Shaping a nanobody against a Prevotellaceae DUF3791 protein

The target was a DUF3791 domain-containing protein from Prevotellaceae: MDAKLKDMAEYIVIAIHEFAKRHQLEEEQAYRYLNHYKAIDFLENQYDVAHTQSFDDIIEGLTALCQRHGGALV

The starting nanobody was: QVQLQESGGGLVQAGGSLRLSCTTSGFKDLWAVLSWFRQAPGEEREFVGEIEAFYSDTRYADSVKGRFTISRDNAKNTFYLQMNSLKTEDTAVYYCARGNIKNGDISRLENYDPWGQGTQVTVSS

The site was mostly helical. Binder CDR1 lay against a largely nonpolar patch around target Phe42 and Ile58, CDR2 faced target Arg68 and His69, and CDR3 covered the target helix from Glu60 to Arg68. Numbering is sequential along each chain and follows no antibody scheme. All structures and binding effects here were computed, not measured in a laboratory.

1. The first mutant combined p.Leu30Ser and p.Tyr55Phe. Leu30 in CDR1 had touched target Phe42, Gln46, Val49 and Ala50, while Tyr55 in CDR2 had met target Phe42 and hydrogen-bonded to the Lys38 backbone. This mutant was predicted to bind less tightly than the start, which remained the running best. Phe55 packed more widely but lost the hydrogen bond, and Ser30 bonded to target Gln46 but left Val49 and Ala50. Either loss could have mattered.

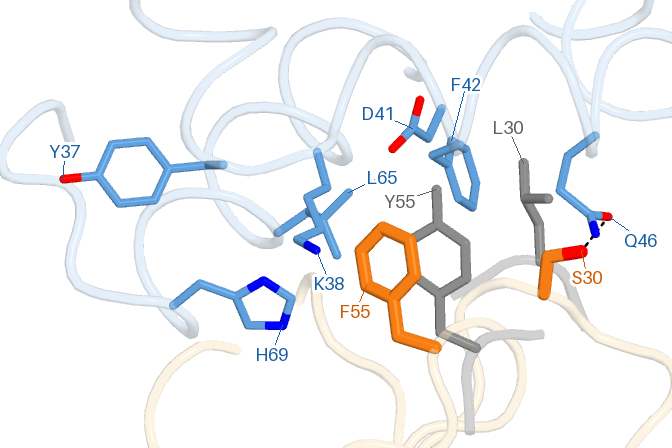
The p.Leu30Ser and p.Tyr55Phe replacements near target Lys38, Phe42 and Gln46, with old side chains gray, new ones orange and target residues blue. These views use one predicted model apiece and draw its polar contacts as dashes; the text goes by what most predictions agree on, which may be fewer bonds.

2. Next came p.Asp57Asn, p.Ile101Trp and p.Lys102Asn. Binder Asp57 in CDR2 had grazed target His69. In CDR3, Ile101 had rested on target Ala64, Leu65 and Arg68, and Lys102 on target Glu60 and Gly61. After these replacements, predicted affinity was far lower. No reliable pose emerged, so crowding of the helix by tryptophan was only a guess.

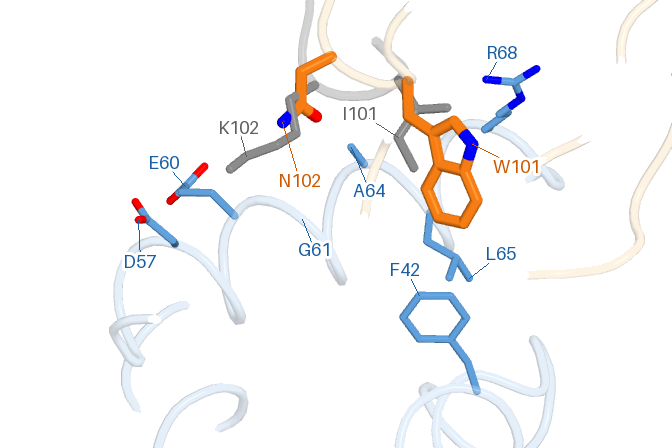
The p.Ile101Trp and p.Lys102Asn replacements with target Glu60, Ala64 and Leu65.

3. The replacement p.Glu52Arg changed a CDR2 glutamate that had formed a salt bridge with target Arg68 and a hydrogen bond with His69. With it introduced, computed affinity fell sharply. The binder could not be placed confidently, but a long, positive side chain probably sat poorly beside the target's arginine.

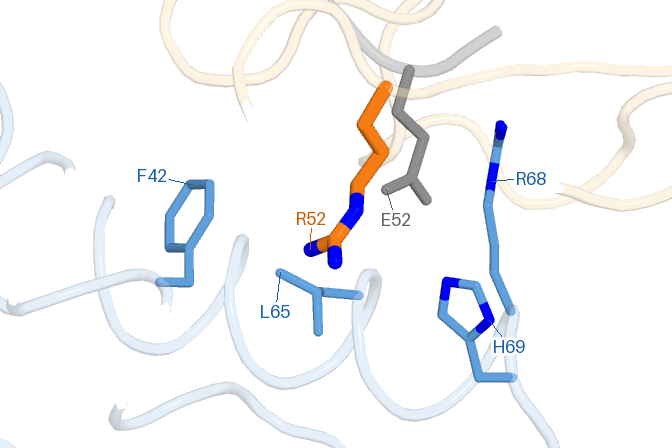
The p.Glu52Arg replacement with target Arg68 and His69.

4. In CDR2, p.Glu50Ala was paired with p.Phe54Gln. Glu50 had made a salt bridge to target Arg68, and Phe54 had leaned on target Gln46. The mutant was expected to bind less tightly than the running best. Gln54 kept its neighbor, but Ala50 made no steady contact, suggesting that the missing charge pair contributed.

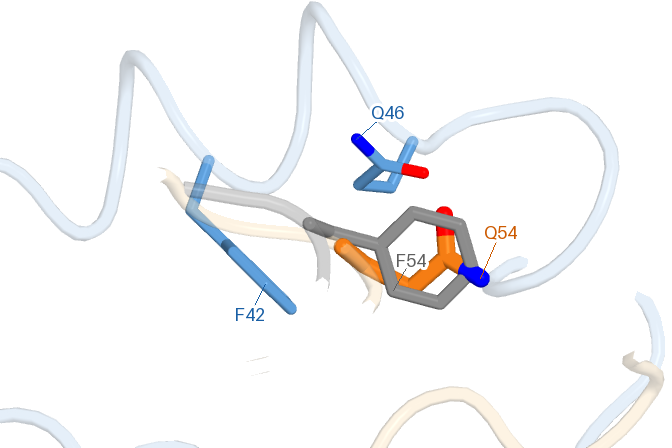
The p.Phe54Gln replacement beside target Phe42 and Gln46.

5. Alone, p.Ile101Val trimmed one carbon from the side chain lying on target Ala64, Leu65 and Arg68. Afterward, predicted affinity was higher, and this became the running best. Val101 kept all three contacts and added a backbone hydrogen bond to target Arg68, while binder Lys102 gained a salt bridge to target Glu60. The smaller branch may have let CDR3 settle closer.

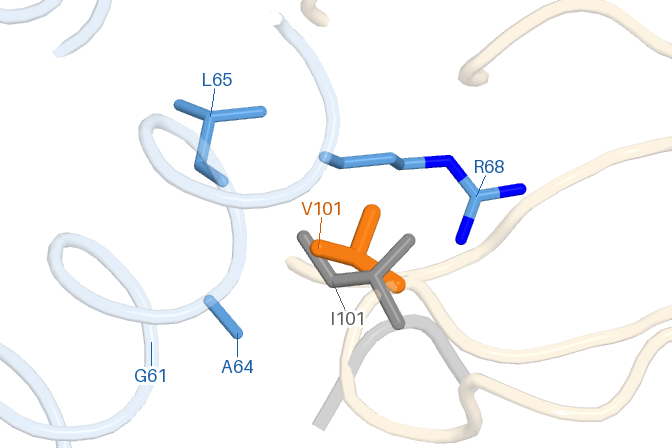
The p.Ile101Val replacement beside target Ala64, Leu65 and Arg68.

6. This mutant carried p.Leu30Asn, p.Phe54Tyr and p.Tyr55Leu. Leu30 had covered its patch around target Val49, Phe54 had touched target Gln46, and Tyr55 now lay across target Lys38, Phe42, Leu65 and His69, bonding to the Tyr37 backbone. Modelled affinity fell steeply. Asn30 lost target Ala50, and Leu55 retained only target Leu65. Although Tyr54 reached target Phe42, thinner packing and lost salt bridges at binder Glu52 and Lys102 likely outweighed that.

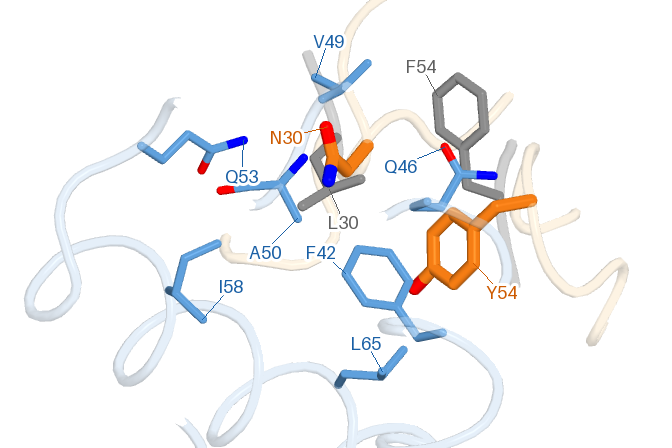
The p.Leu30Asn and p.Phe54Tyr replacements near target Phe42, Gln46 and Val49.

7. The replacements p.Trp31Phe, p.Val33Ala and p.Lys102Tyr came together. In CDR1, Trp31 had nestled among target Phe42, Ile58, Gly61 and Leu62, and Val33 had brushed target Arg68. Lys102 had paired with target Glu60. The mutant was predicted to bind far less tightly than the running best. With no trustworthy pose, contacts could not explain why.

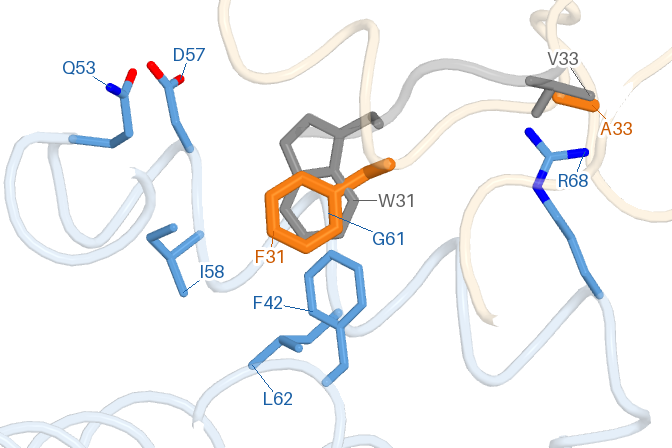
The p.Trp31Phe and p.Val33Ala replacements with target Phe42, Ile58 and Arg68.

8. Then p.Glu52Ser and p.Asp57Tyr replaced two binder acids. Both had hydrogen-bonded to target His69, and Glu52 had also paired with target Arg68. After the change, computed affinity was higher, giving a new running best. Ser52 had no steady contact, Tyr57 lay against target His69, and binder Arg59 no longer pressed on target Arg68. Aromatic packing and reduced repulsion may have repaid the lost bonds.

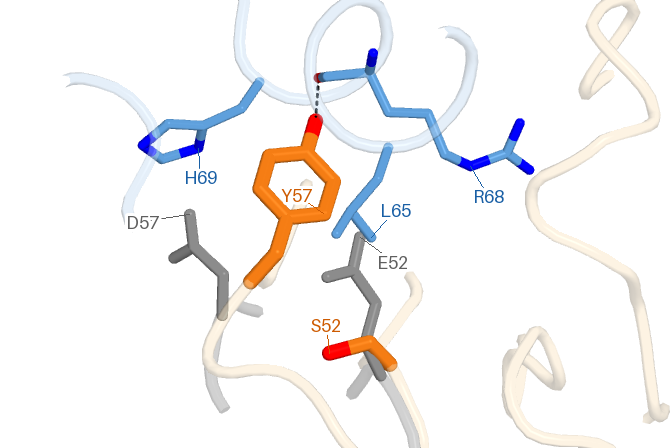
The p.Glu52Ser and p.Asp57Tyr replacements near target Arg68 and His69.

9. Another mutant joined p.Trp31Phe to p.Tyr57Asp. Trp31 had contacted target Phe42, Ile58, Gly61, Leu62 and Leu65, and Tyr57 had contacted target His69. Predicted affinity held about steady, and the running best was unchanged. Phe31 reached the same residues, while binder Asp57 hydrogen-bonded to target His69. A smaller aromatic ring apparently could fill the patch in this setting.

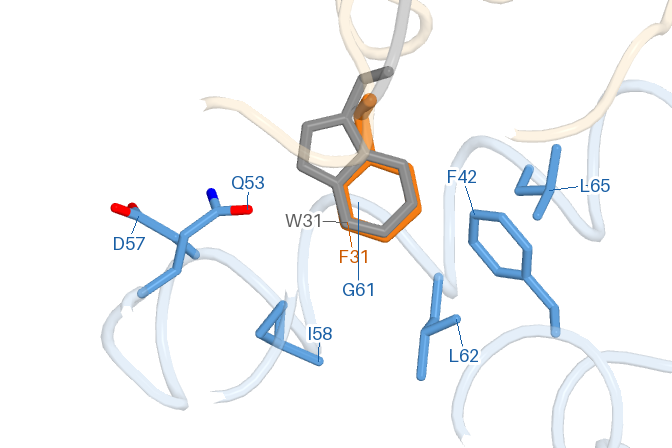
The p.Trp31Phe replacement among target Phe42, Ile58 and Leu62.

10. Next were p.Leu30Pro, p.Tyr57Asp and p.Asn103Arg. Leu30 had touched target Phe42, Gln46 and Ala50, Tyr57 had met target His69, and the backbone of Asn103 in CDR3 had bonded to target Arg68. The mutant was expected to bind much less tightly than the running best. Arg103 kept that bond and binder Asp57 again bonded to target His69, but Pro30 reached only target Val49. Proline plausibly distorted CDR1, though its effect was not isolated.

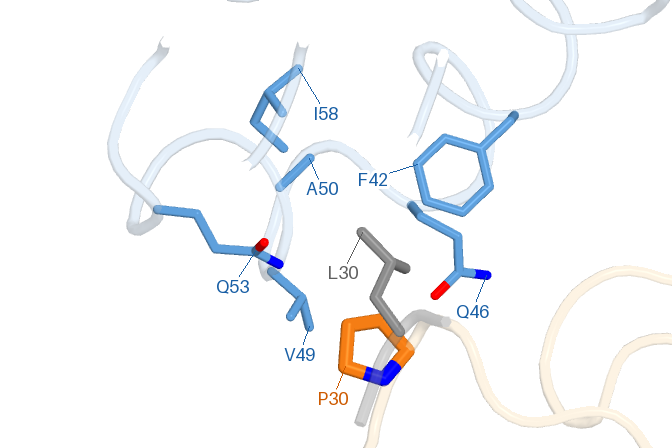
The p.Leu30Pro replacement near target Phe42, Val49 and Ala50.

11. Both p.Val33Tyr and p.Glu50Gln altered neighbors of target Arg68, which Val33 had skimmed and Glu50 had held in a salt bridge. After them, modelled affinity was far lower. Tyr33 pressed against the arginine, and Gln50 offered it a neutral hydrogen bond. As with alanine at this position, losing the charge was a likely cost, although tyrosine's bulk may also have hurt.

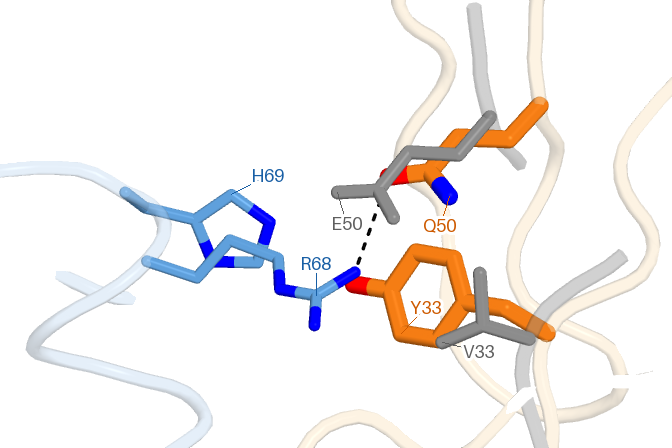
The p.Val33Tyr and p.Glu50Gln replacements beside target Arg68 and His69.

12. This mutant combined p.Glu50Asp, p.Tyr55Glu and p.Lys102Tyr. Glu50 had paired with target Arg68, and Lys102 with target Glu60. Tyr55 had covered target Lys38, Phe42 and Leu65 and bonded to the Tyr37 backbone. With these introduced, predicted affinity rose, and the mutant became the running best. Asp50 kept the salt bridge, Glu55 hydrogen-bonded to target His69, and Tyr102 lay over target Glu60, Gly61 and Ala64, bonding to the glycine's backbone. Binder Val33, Ser52 and Tyr57 also engaged target Arg68. Glycine and alanine leave a shallow helix surface that probably suited a flat ring, but no single replacement could be credited.

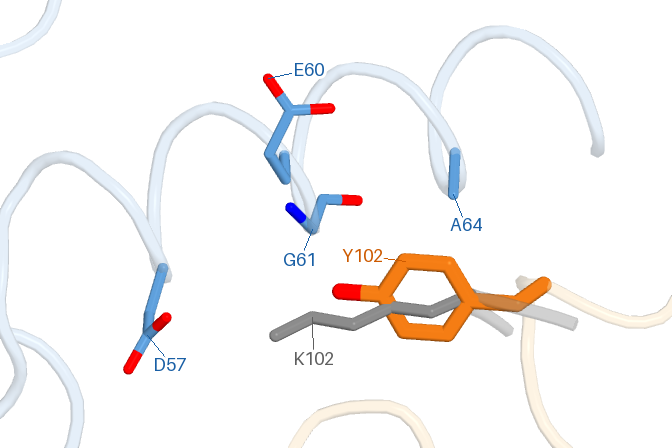
The p.Lys102Tyr replacement beside target Glu60, Gly61 and Ala64.

13. In CDR2, p.Ile51Leu accompanied p.Tyr57Thr. Ile51 had scarcely reached target Arg68, whereas Tyr57 had packed against target Arg68 and His69, with backbone hydrogen bonding to the arginine. The mutant was predicted to bind far less tightly than the running best. Leu51 stayed marginal and Thr57 kept both neighbors, but binder Ser52 lost its hydrogen bond, and Trp31 and Val101 lost some packing. The interface may have loosened broadly, though these changes only partly explained so large a drop.

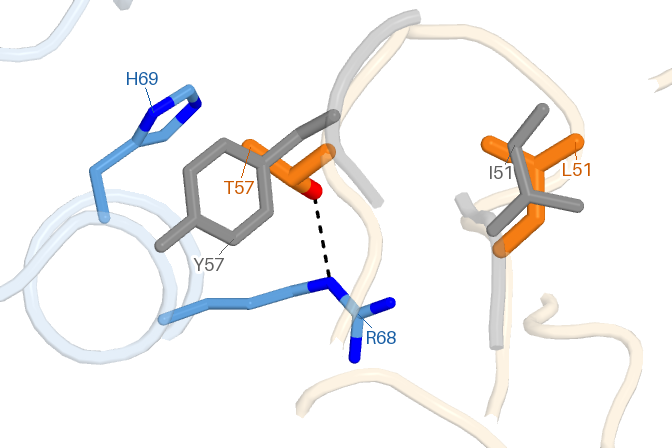
The p.Ile51Leu and p.Tyr57Thr replacements near target Arg68 and His69.

14. Then came p.Trp31Phe, p.Asp50Glu and p.Tyr57Asp. Trp31 had filled the patch around target Ile58, while Asp50 and Tyr57 had held target Arg68. Afterward, computed affinity was much lower. Phe31 kept the patch and both acids formed salt bridges to the arginine, yet binder Val33 and Ser52 lost contact with it. Two of these replacements had been tolerated in mutant 9, so either the longer Glu50 or the changed surroundings, now including acidic Glu55, probably mattered.

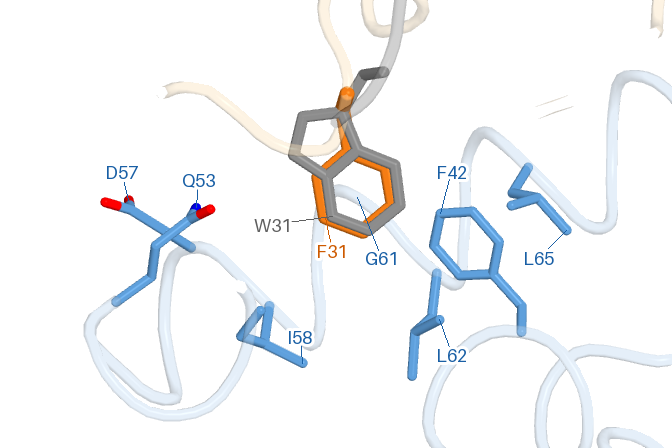
The p.Trp31Phe replacement with target Phe42, Ile58 and Leu65.

15. The replacements p.Ser52Tyr, p.Glu55Phe and p.Arg59Gln all lay in CDR2. Ser52 had bonded to target Arg68, Glu55 had bonded to target His69, and Arg59 had sat near the like charge of target Arg68. With them introduced, predicted affinity fell. Tyr52 engaged both target residues, Phe55 reached target Lys38, Phe42 and Leu65, and Gln59 made little contact. Binder Tyr57 lost its hold on the arginine, perhaps displaced by the new ring at 52.

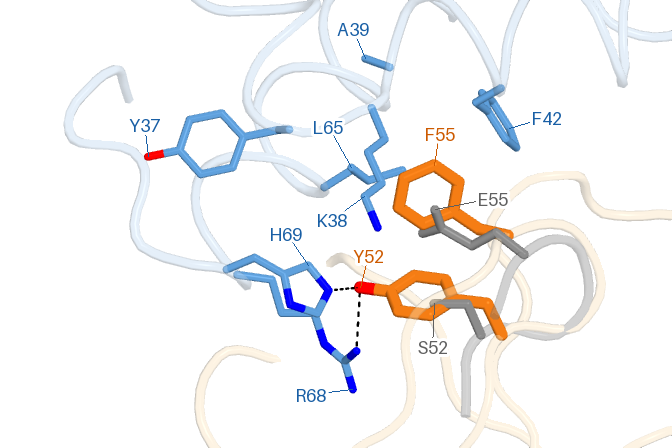
The p.Ser52Tyr and p.Glu55Phe replacements near target Phe42, Arg68 and His69.

16. On its own, p.Arg59Trp replaced the binder's positive charge near target Arg68 with a large ring. The mutant was expected to bind far less tightly than the running best. Trp59 rested on target His69, while binder Glu55 lost its bond there and Tyr57 lost its packing against target Arg68. Disturbing those neighbors apparently cost more than any relief from repulsion.

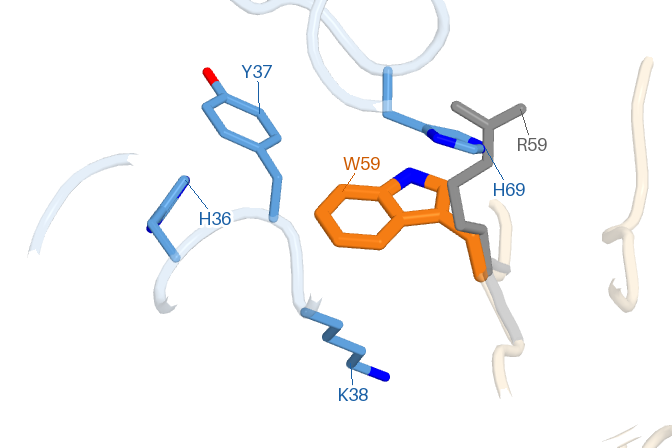
The p.Arg59Trp replacement with target Lys38 and His69, the old binder overlaid on the new pose.

The best design overall was mutant 12, predicted to bind far more tightly than the start. It carried p.Glu50Asp, p.Glu52Ser, p.Tyr55Glu, p.Asp57Tyr, p.Ile101Val and p.Lys102Tyr.

Its sequence was: QVQLQESGGGLVQAGGSLRLSCTTSGFKDLWAVLSWFRQAPGEEREFVGDISAFESYTRYADSVKGRFTISRDNAKNTFYLQMNSLKTEDTAVYYCARGNVYNGDISRLENYDPWGQGTQVTVSS

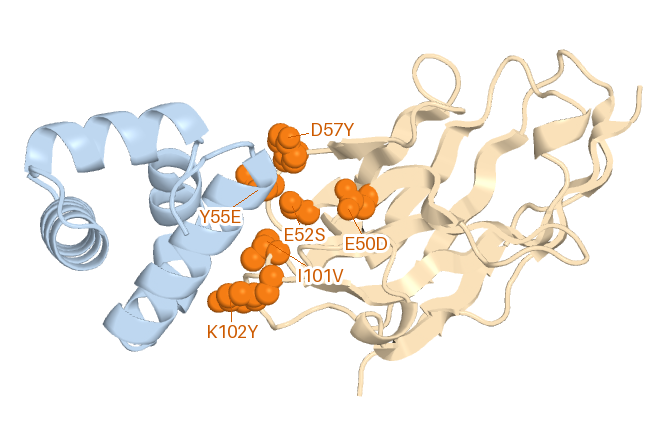
The whole final complex, with the target pale blue, the binder pale orange and side chains that differ from the start as orange spheres.

The predictions favored a binder that covered the target's nonpolar patch with Leu30 and an aromatic residue at 31, where tryptophan was the safer choice. Along the target helix, they favored compact Val101, the only gain traced to a single replacement, with Tyr102 beside it. Around target Arg68 and His69, they favored an acid at binder position 50, small Val33 and Ser52, and Glu55 together with Tyr57. They disfavored arginine at 52 and tryptophan at 59, each tested alone, as well as combinations that put a polar residue or proline at 30 or removed the charge at 50. Extra salt bridges did not guarantee higher predicted affinity, and a close fit around target Arg68 appeared to matter more.